# Editing a minibinder against ribosomal protein uL29

The target is uL29, a protein of the large subunit of the bacterial ribosome. Its site is a largely helical surface with an adjoining loop, where aromatic and aliphatic side chains lie among basic and amide groups.

Target sequence: MKAEELRGKSPDQLRDQLVALKKEAFNLRFQAATNQLENTARMRVVRRDAARVLTILNQKAAEAAK

Starting binder, 83 residues: SPETAREAREALRLAARQVSGEEVRILARGLSILKGTETAKRLIEKLIRSAQSIDKEAGRAMIKKIVPKMAPNIRDVDRARNQ

A model of the two together, with the target as the first chain:
């Protein structure tokens, strides 16, 4: 997921994307806890993408407060 | 799907016979968040199978292990919705 693509999204679009990423993280963590997880690389990607989305969402919120 | 939603309600009804109302509410929320995933289907099957077991204490113990693992993830999703 590219930062450039994310910066073009509205705060509402970014929030929806963050929720979707957190739902997928829940799915993967639950699979891991029940010994069903086969793709650990996906957990890393989802975690990284969620961090990027949150960072950009916070940046946009800070810019709007000015 | 309608069939999956019906099975989820049955699974939760059966779980209500084995664990507290609070634990059932956490299961219901987790299933709602995981709606449409294979993980949700497998959990539904496990809950139904657990309720059909002759060893009722093992079934109850299984549910009580799952619930604490769901609660932090539910909070994480709810927190993201409030960003």
């Amino acid at each position: 997921m590219k930062a450039e693509e994310l910066r073009g999204k509205s705060p509402d679009q970014l929030r929806d994307q963050l929720v979707a990423l957190k739902k997928e993280a829940f799915n993967l963590r639950f699979q891991a806890a029940t010994n069903q997880l086969e793709n650990t690389a996906r957990m890393r990607v989802v975690r990284r993408d969620a961090a990027r989305v949150l960072t950009i969402l916070n940046q946009k919120a800070a810019e709007a407060a000015k | 799907s309608p069939e999956t939603a019906r099975e989820a309600r049955e699974a939760l009804r059966l779980a209500a016979r084995q664990v507290s109302g609070e634990e059932v509410r956490i299961l219901a929320r987790g299933l709602s968040i995981l709606k449409g995933t294979e993980t949700a289907k497998r959990l539904i099957e496990k809950l139904i199978r657990s309720a059909q077991s002759i060893d009722k204490e093992a079934g109850r113990a299984m549910i009580k292990k799952i619930v604490p693992k769901m609660a932090p993830n539910i909070r994480d999703v709810d927190r993201a919705r409030n960003q």

Initially, binder helix 4 runs along target L18, V19, K22, K23, F26, R29 and F30, while helices 2 and 3 meet the region around target F26, N27 and F30. All structures and outcomes here come from computation, and none has been measured experimentally. Each round edits the binder that ranks best so far, called the current lead.

## Round 1: N73->R

Following N73->R, the complex is predicted to show greatly impaired binding. In helix 4, N73 rests against target F26 and hydrogen-bonds to target R29, whereas the variant has no reliable pose. Arginine plausibly replaces that bond with repulsion between positive charges.

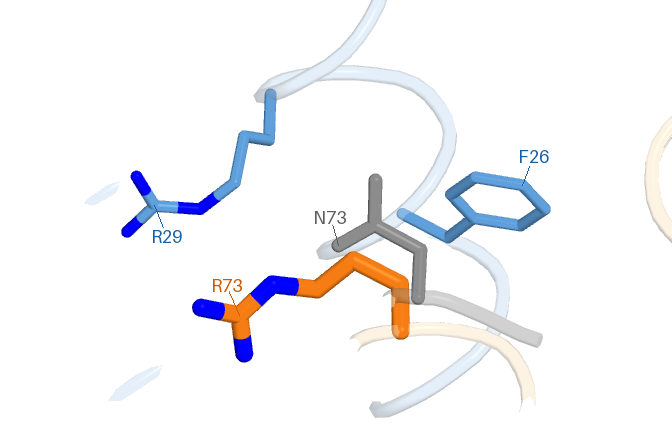
N73->R near target F26 and R29, with the old side chain gray, the new one orange and target residues blue. Each close-up shows one of several predicted models, with close polar atoms joined by dashes; some don't hold up in repeat predictions, and the text doesn't count them.

## Round 2: K69->L

For the K69->L variant, modelled binding is far worse. K69, in helix 4, only grazes target A33, yet with leucine the binder cannot be placed confidently. So slight a contact does not explain the loss.

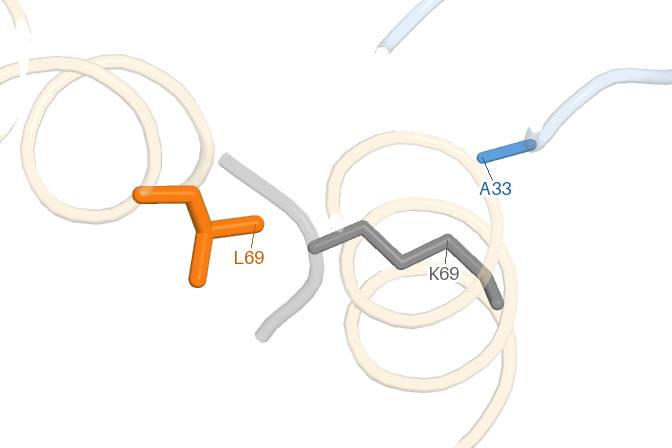
K69->L near target A33, with the variant laid onto the earlier pose.

## Round 3: R42->Q

The result for R42->Q is that predicted binding deteriorates sharply. R42, in helix 3, brushes target Q36, and glutamine leaves the docking uncertain. Arginine's reach or charge may matter beside the target loop, although this contact cannot establish that.

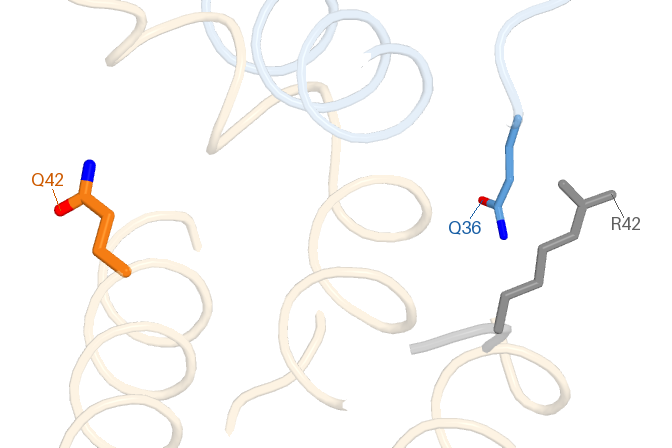
R42->Q near target Q36, with the variant laid onto the earlier pose.

## Round 4: I54->G

The binder carrying I54->G outperforms the current lead in predicted binding. Neither residue at this loop position touches the target consistently, so contacts offer no explanation. Glycine may let the loop adopt a more comfortable backbone shape. The edit is carried forward.

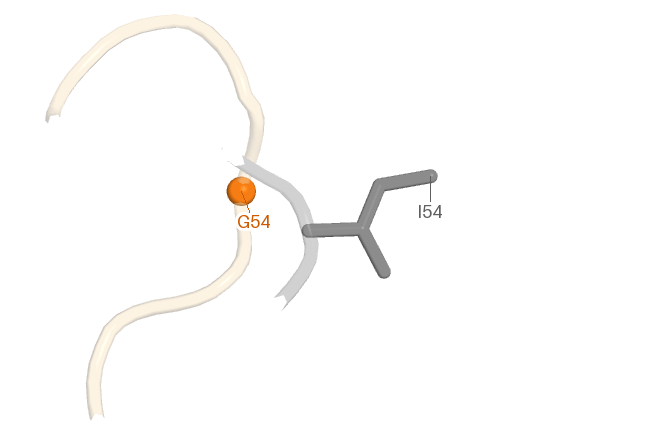
I54->G, with the old binder laid onto the new pose and no target residue close enough to draw.

## Round 5: A80->E

Following A80->E, computed binding is severely impaired. A80, in helix 4, sits against target L18 and V19, and glutamate yields no dependable arrangement. A larger, charged side chain probably fits poorly on this hydrophobic patch.

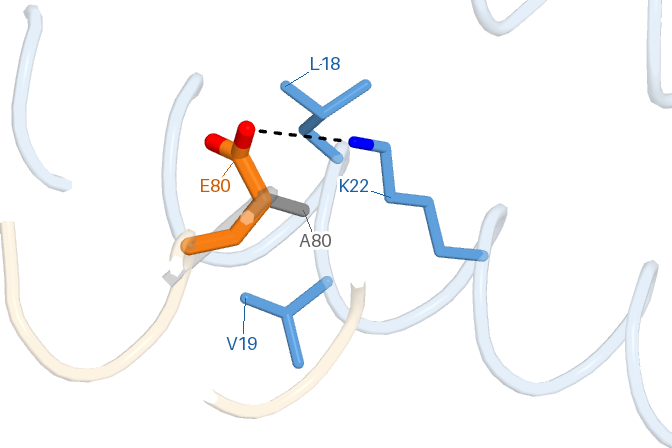
A80->E near target L18, V19 and K22.

## Round 6: N73->H

The N73->H variant is expected to bind far worse. Histidine still touches target F26 and R29, but asparagine's hydrogen bond to R29 disappears, as does the salt bridge from binder D76 to the same arginine. Together with round 1, this suggests that the position requires a particular polar geometry.

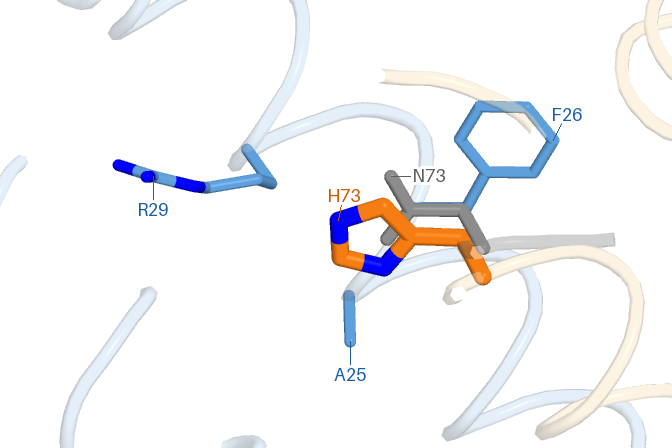
N73->H near target A25, F26 and R29.

## Round 7: L43->I

With L43->I, predicted binding improves. This helix 3 position exchanges contact with target F30 for target T34. Binder E38 now touches target Q36, binder T39 hydrogen-bonds to target Q36 instead of Q31, and binder R42 meets target T34, while binder I66 leaves target F30. Isoleucine branches nearer the backbone than leucine, which may settle the helix against the target loop. The edit joins I54->G in the current lead.

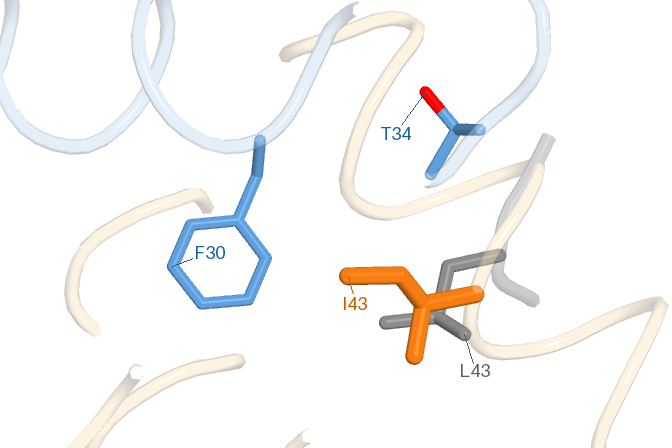
L43->I near target F30 and T34.

## Round 8: N73->F

The binder carrying N73->F falls far below the current lead in modelled binding. Phenylalanine contacts target K23 and F26 but cannot supply the hydrogen bond to target R29, and the pose shifts. Binder L34 and T37 lose target N27, and binder I33 loses target F26. New contacts, from the binder's I33 backbone to target K23 and from its T39 to target F26 and N27, apparently fail to compensate.

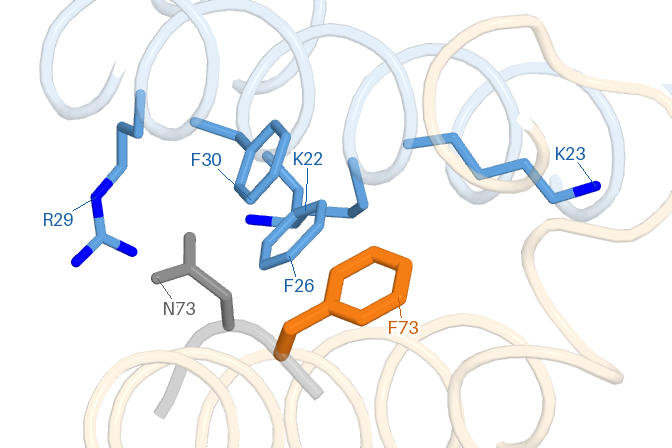
N73->F near target K22, K23, F26, R29 and F30.

## Round 9: V77->Y

Following V77->Y, the complex shows impaired binding in the prediction. In helix 4, valine lies against target K22 and K23, whereas tyrosine meets target V19 and K23. Target K23 gains a hydrogen bond to the backbone of binder K35 and is relieved of the nearby charge of binder R81, but loses contact with binder I33. The bulky ring probably disturbs a fit suited to a compact side chain.

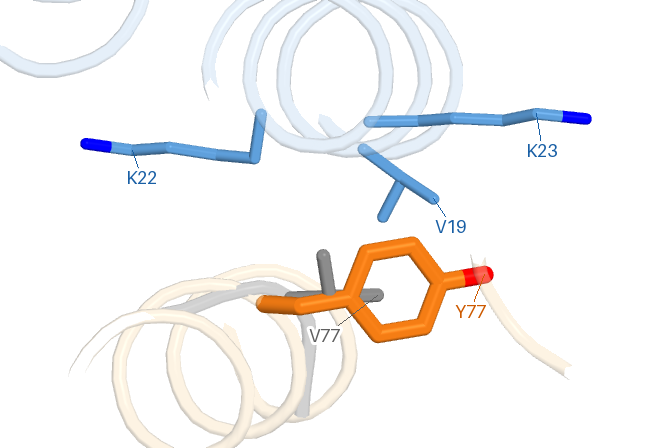
V77->Y near target V19, K22 and K23.

## Round 10: R81->Y

For the R81->Y variant, predicted binding is about the same. Tyrosine keeps this helix 4 position against target V19 and replaces a like-charge approach to target K23 with a hydrogen bond. Binder D76 gains contact with target K22, but binder K46 loses its hydrogen bond to the backbone of target A33. These changes may cancel, and the edit is not kept.

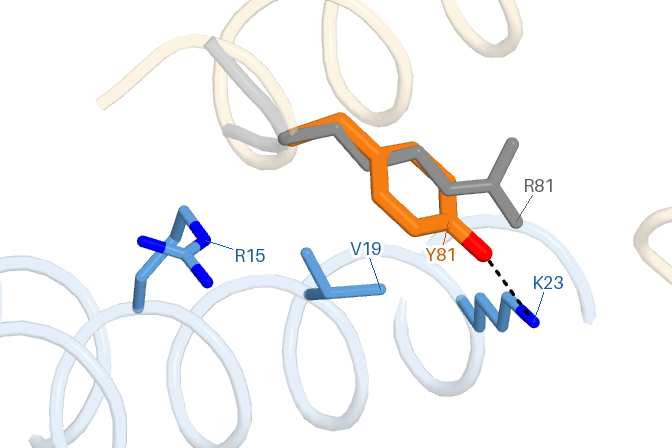
R81->Y near target R15, V19 and K23.

## Round 11: Q83->W

With Q83->W, computed binding holds steady. The terminal glutamine touches target R15, L54 and L57, and its backbone hydrogen-bonds to R15. Tryptophan gives up that bond and target L54, while reaching target A61 and hydrogen-bonding to target N58. The exchange appears even, and the current lead stands.

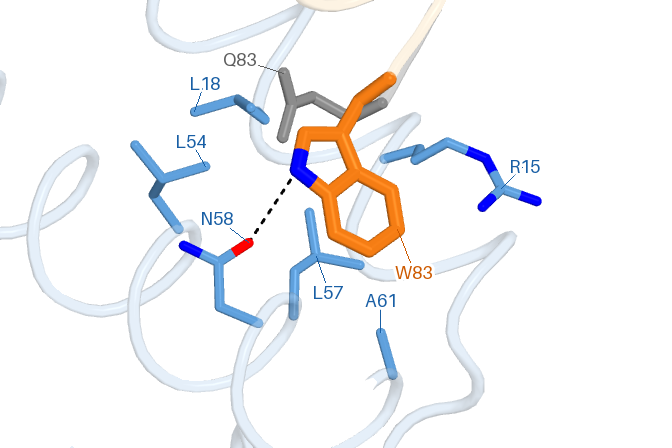
Q83->W near target R15, L54, L57, N58 and A61.

## Round 12: T39->L

The binder carrying T39->L is predicted to bind less well than the current lead. In helix 3, threonine hydrogen-bonds to target N27 and Q36 and touches target F30. Leucine contacts target F30 and T34 but lacks a hydroxyl for those bonds. Binder T37, E38 and K46 also lose target N27, Q36 and A33, respectively, suggesting that threonine helps hold this region in place.

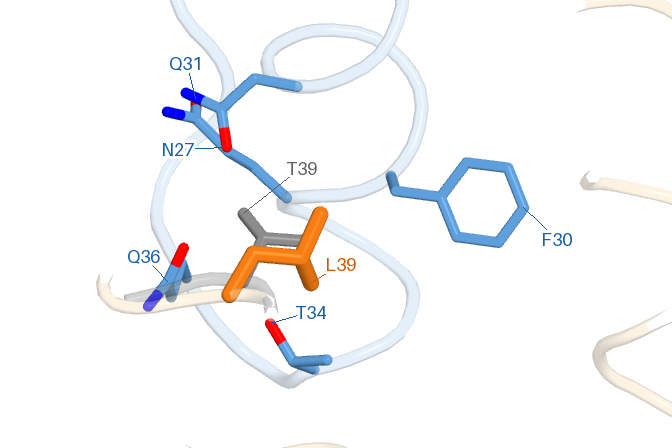
T39->L near target N27, F30, Q31, T34 and Q36.

## Round 13: Q83->I

Following Q83->I, modelled binding is essentially unchanged. Isoleucine still lies against target R15 and L57, without glutamine's backbone hydrogen bond or its contact with target L54. As with tryptophan, the terminus seems tolerant, and glutamine stays.

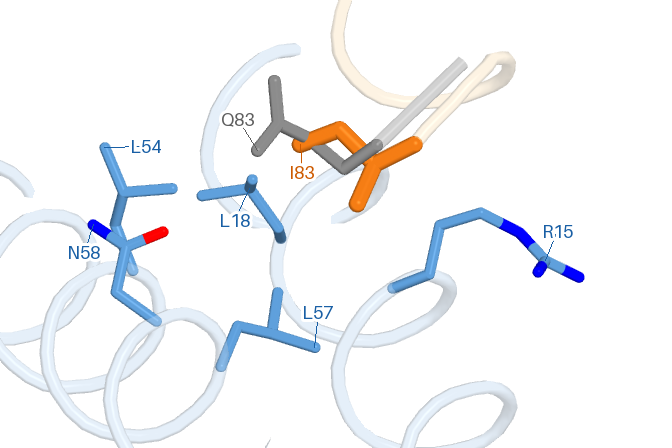
Q83->I near target R15, L18, L54, L57 and N58.

## Round 14: D76->G

The D76->G variant is expected to bind worse. Aspartate in helix 4 forms a salt bridge with target R29, while glycine scarcely reaches target K22. Losing the charge pair is a likely cause, and glycine may also loosen the helix.

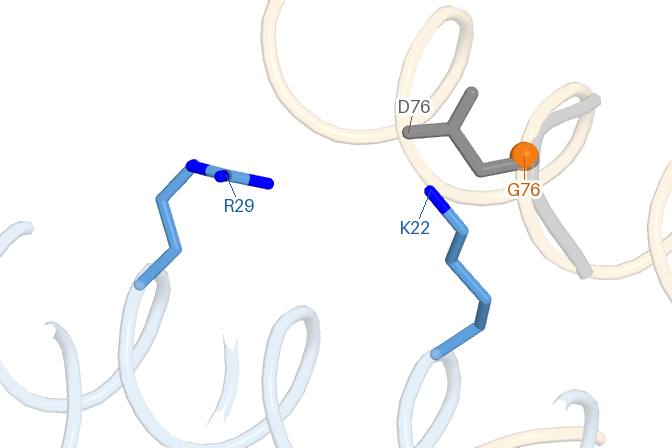
D76->G near target K22 and R29.

## Round 15: D76->Y

The result for D76->Y is a steep decline in predicted binding. The carboxylate that pairs with target R29 is again removed, and this time no credible pose emerges. Since glycine costs less, tyrosine may add crowding to the loss of charge.

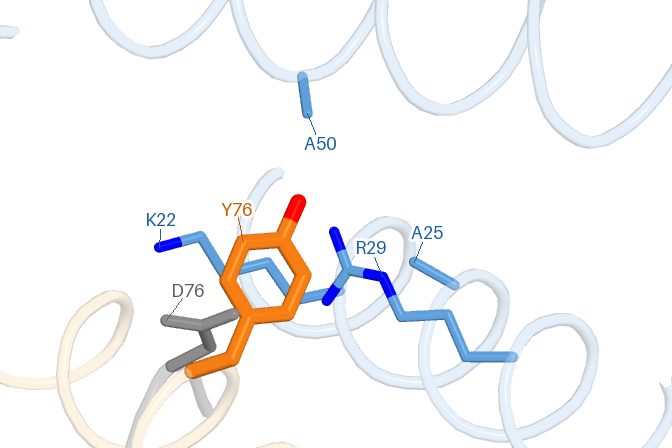
D76->Y near target K22, A25, R29 and A50.

## Round 16: G30->D

The binder carrying G30->D greatly underperforms the current lead in computed binding. Binder G30, in helix 2, lightly touches target F26, and aspartate leaves the complex without a trustworthy pose. Glycine probably leaves room for the aromatic ring, where aspartate would introduce both bulk and charge.

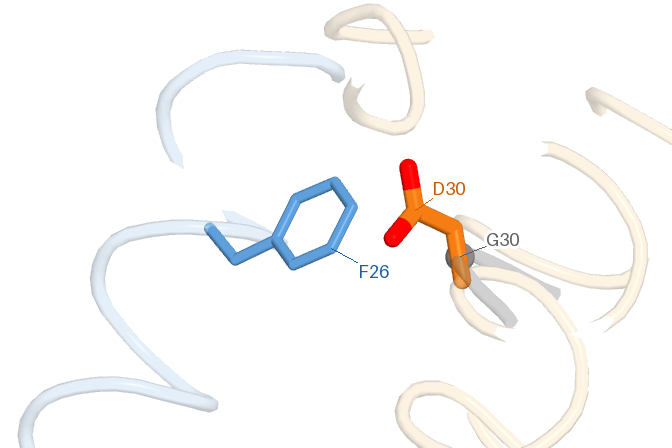
G30->D near target F26, with the variant laid onto the earlier pose.

## The final design: L43->I/I54->G

The best design carries L43->I/I54->G. It is predicted to bind far better than the starting binder, and its interface is modelled with confidence.

Final sequence: SPETAREAREALRLAARQVSGEEVRILARGLSILKGTETAKRIIEKLIRSAQSGDKEAGRAMIKKIVPKMAPNIRDVDRARNQ

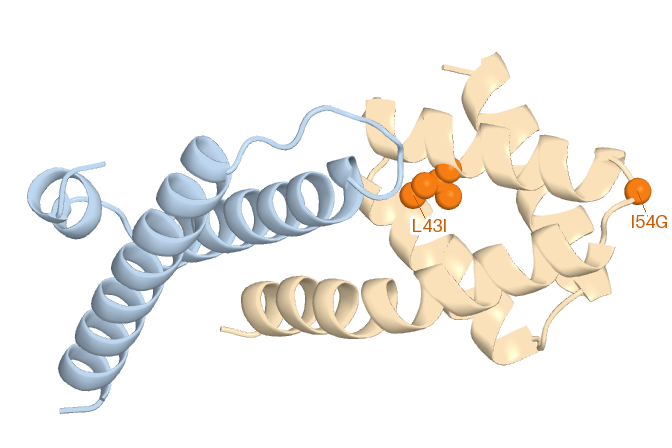
The final complex, with the target pale blue, the binder pale orange and the L43->I/I54->G side chains as orange spheres.

## What uL29 wants from a binder

The predictions favor a hydrophobic center with specific polar contacts around it. Binder I33, L34, M70 and I74 surround target F26, and binder M70 also covers target F30, although these binder positions are untested. Target R29 is best served by asparagine at binder position 73 and aspartate at 76. Toward the target loop, the favored binder has a hydroxyl-bearing threonine at 39, isoleucine at 43 and arginine at 42, which in the final model hydrogen-bonds to the backbone of target T34 and N35.

Compact side chains are preferred at binder G30, V77 and A80. Binder G54 and K69 are also favored, for less clear reasons, while positions 81 and 83 accept the replacements tried without predicted gain. The predictions argue against adding bulk or charge at the compact positions, exchanging the hydrogen bonds of binder T39 for hydrophobic contact, and removing either polar partner of target R29.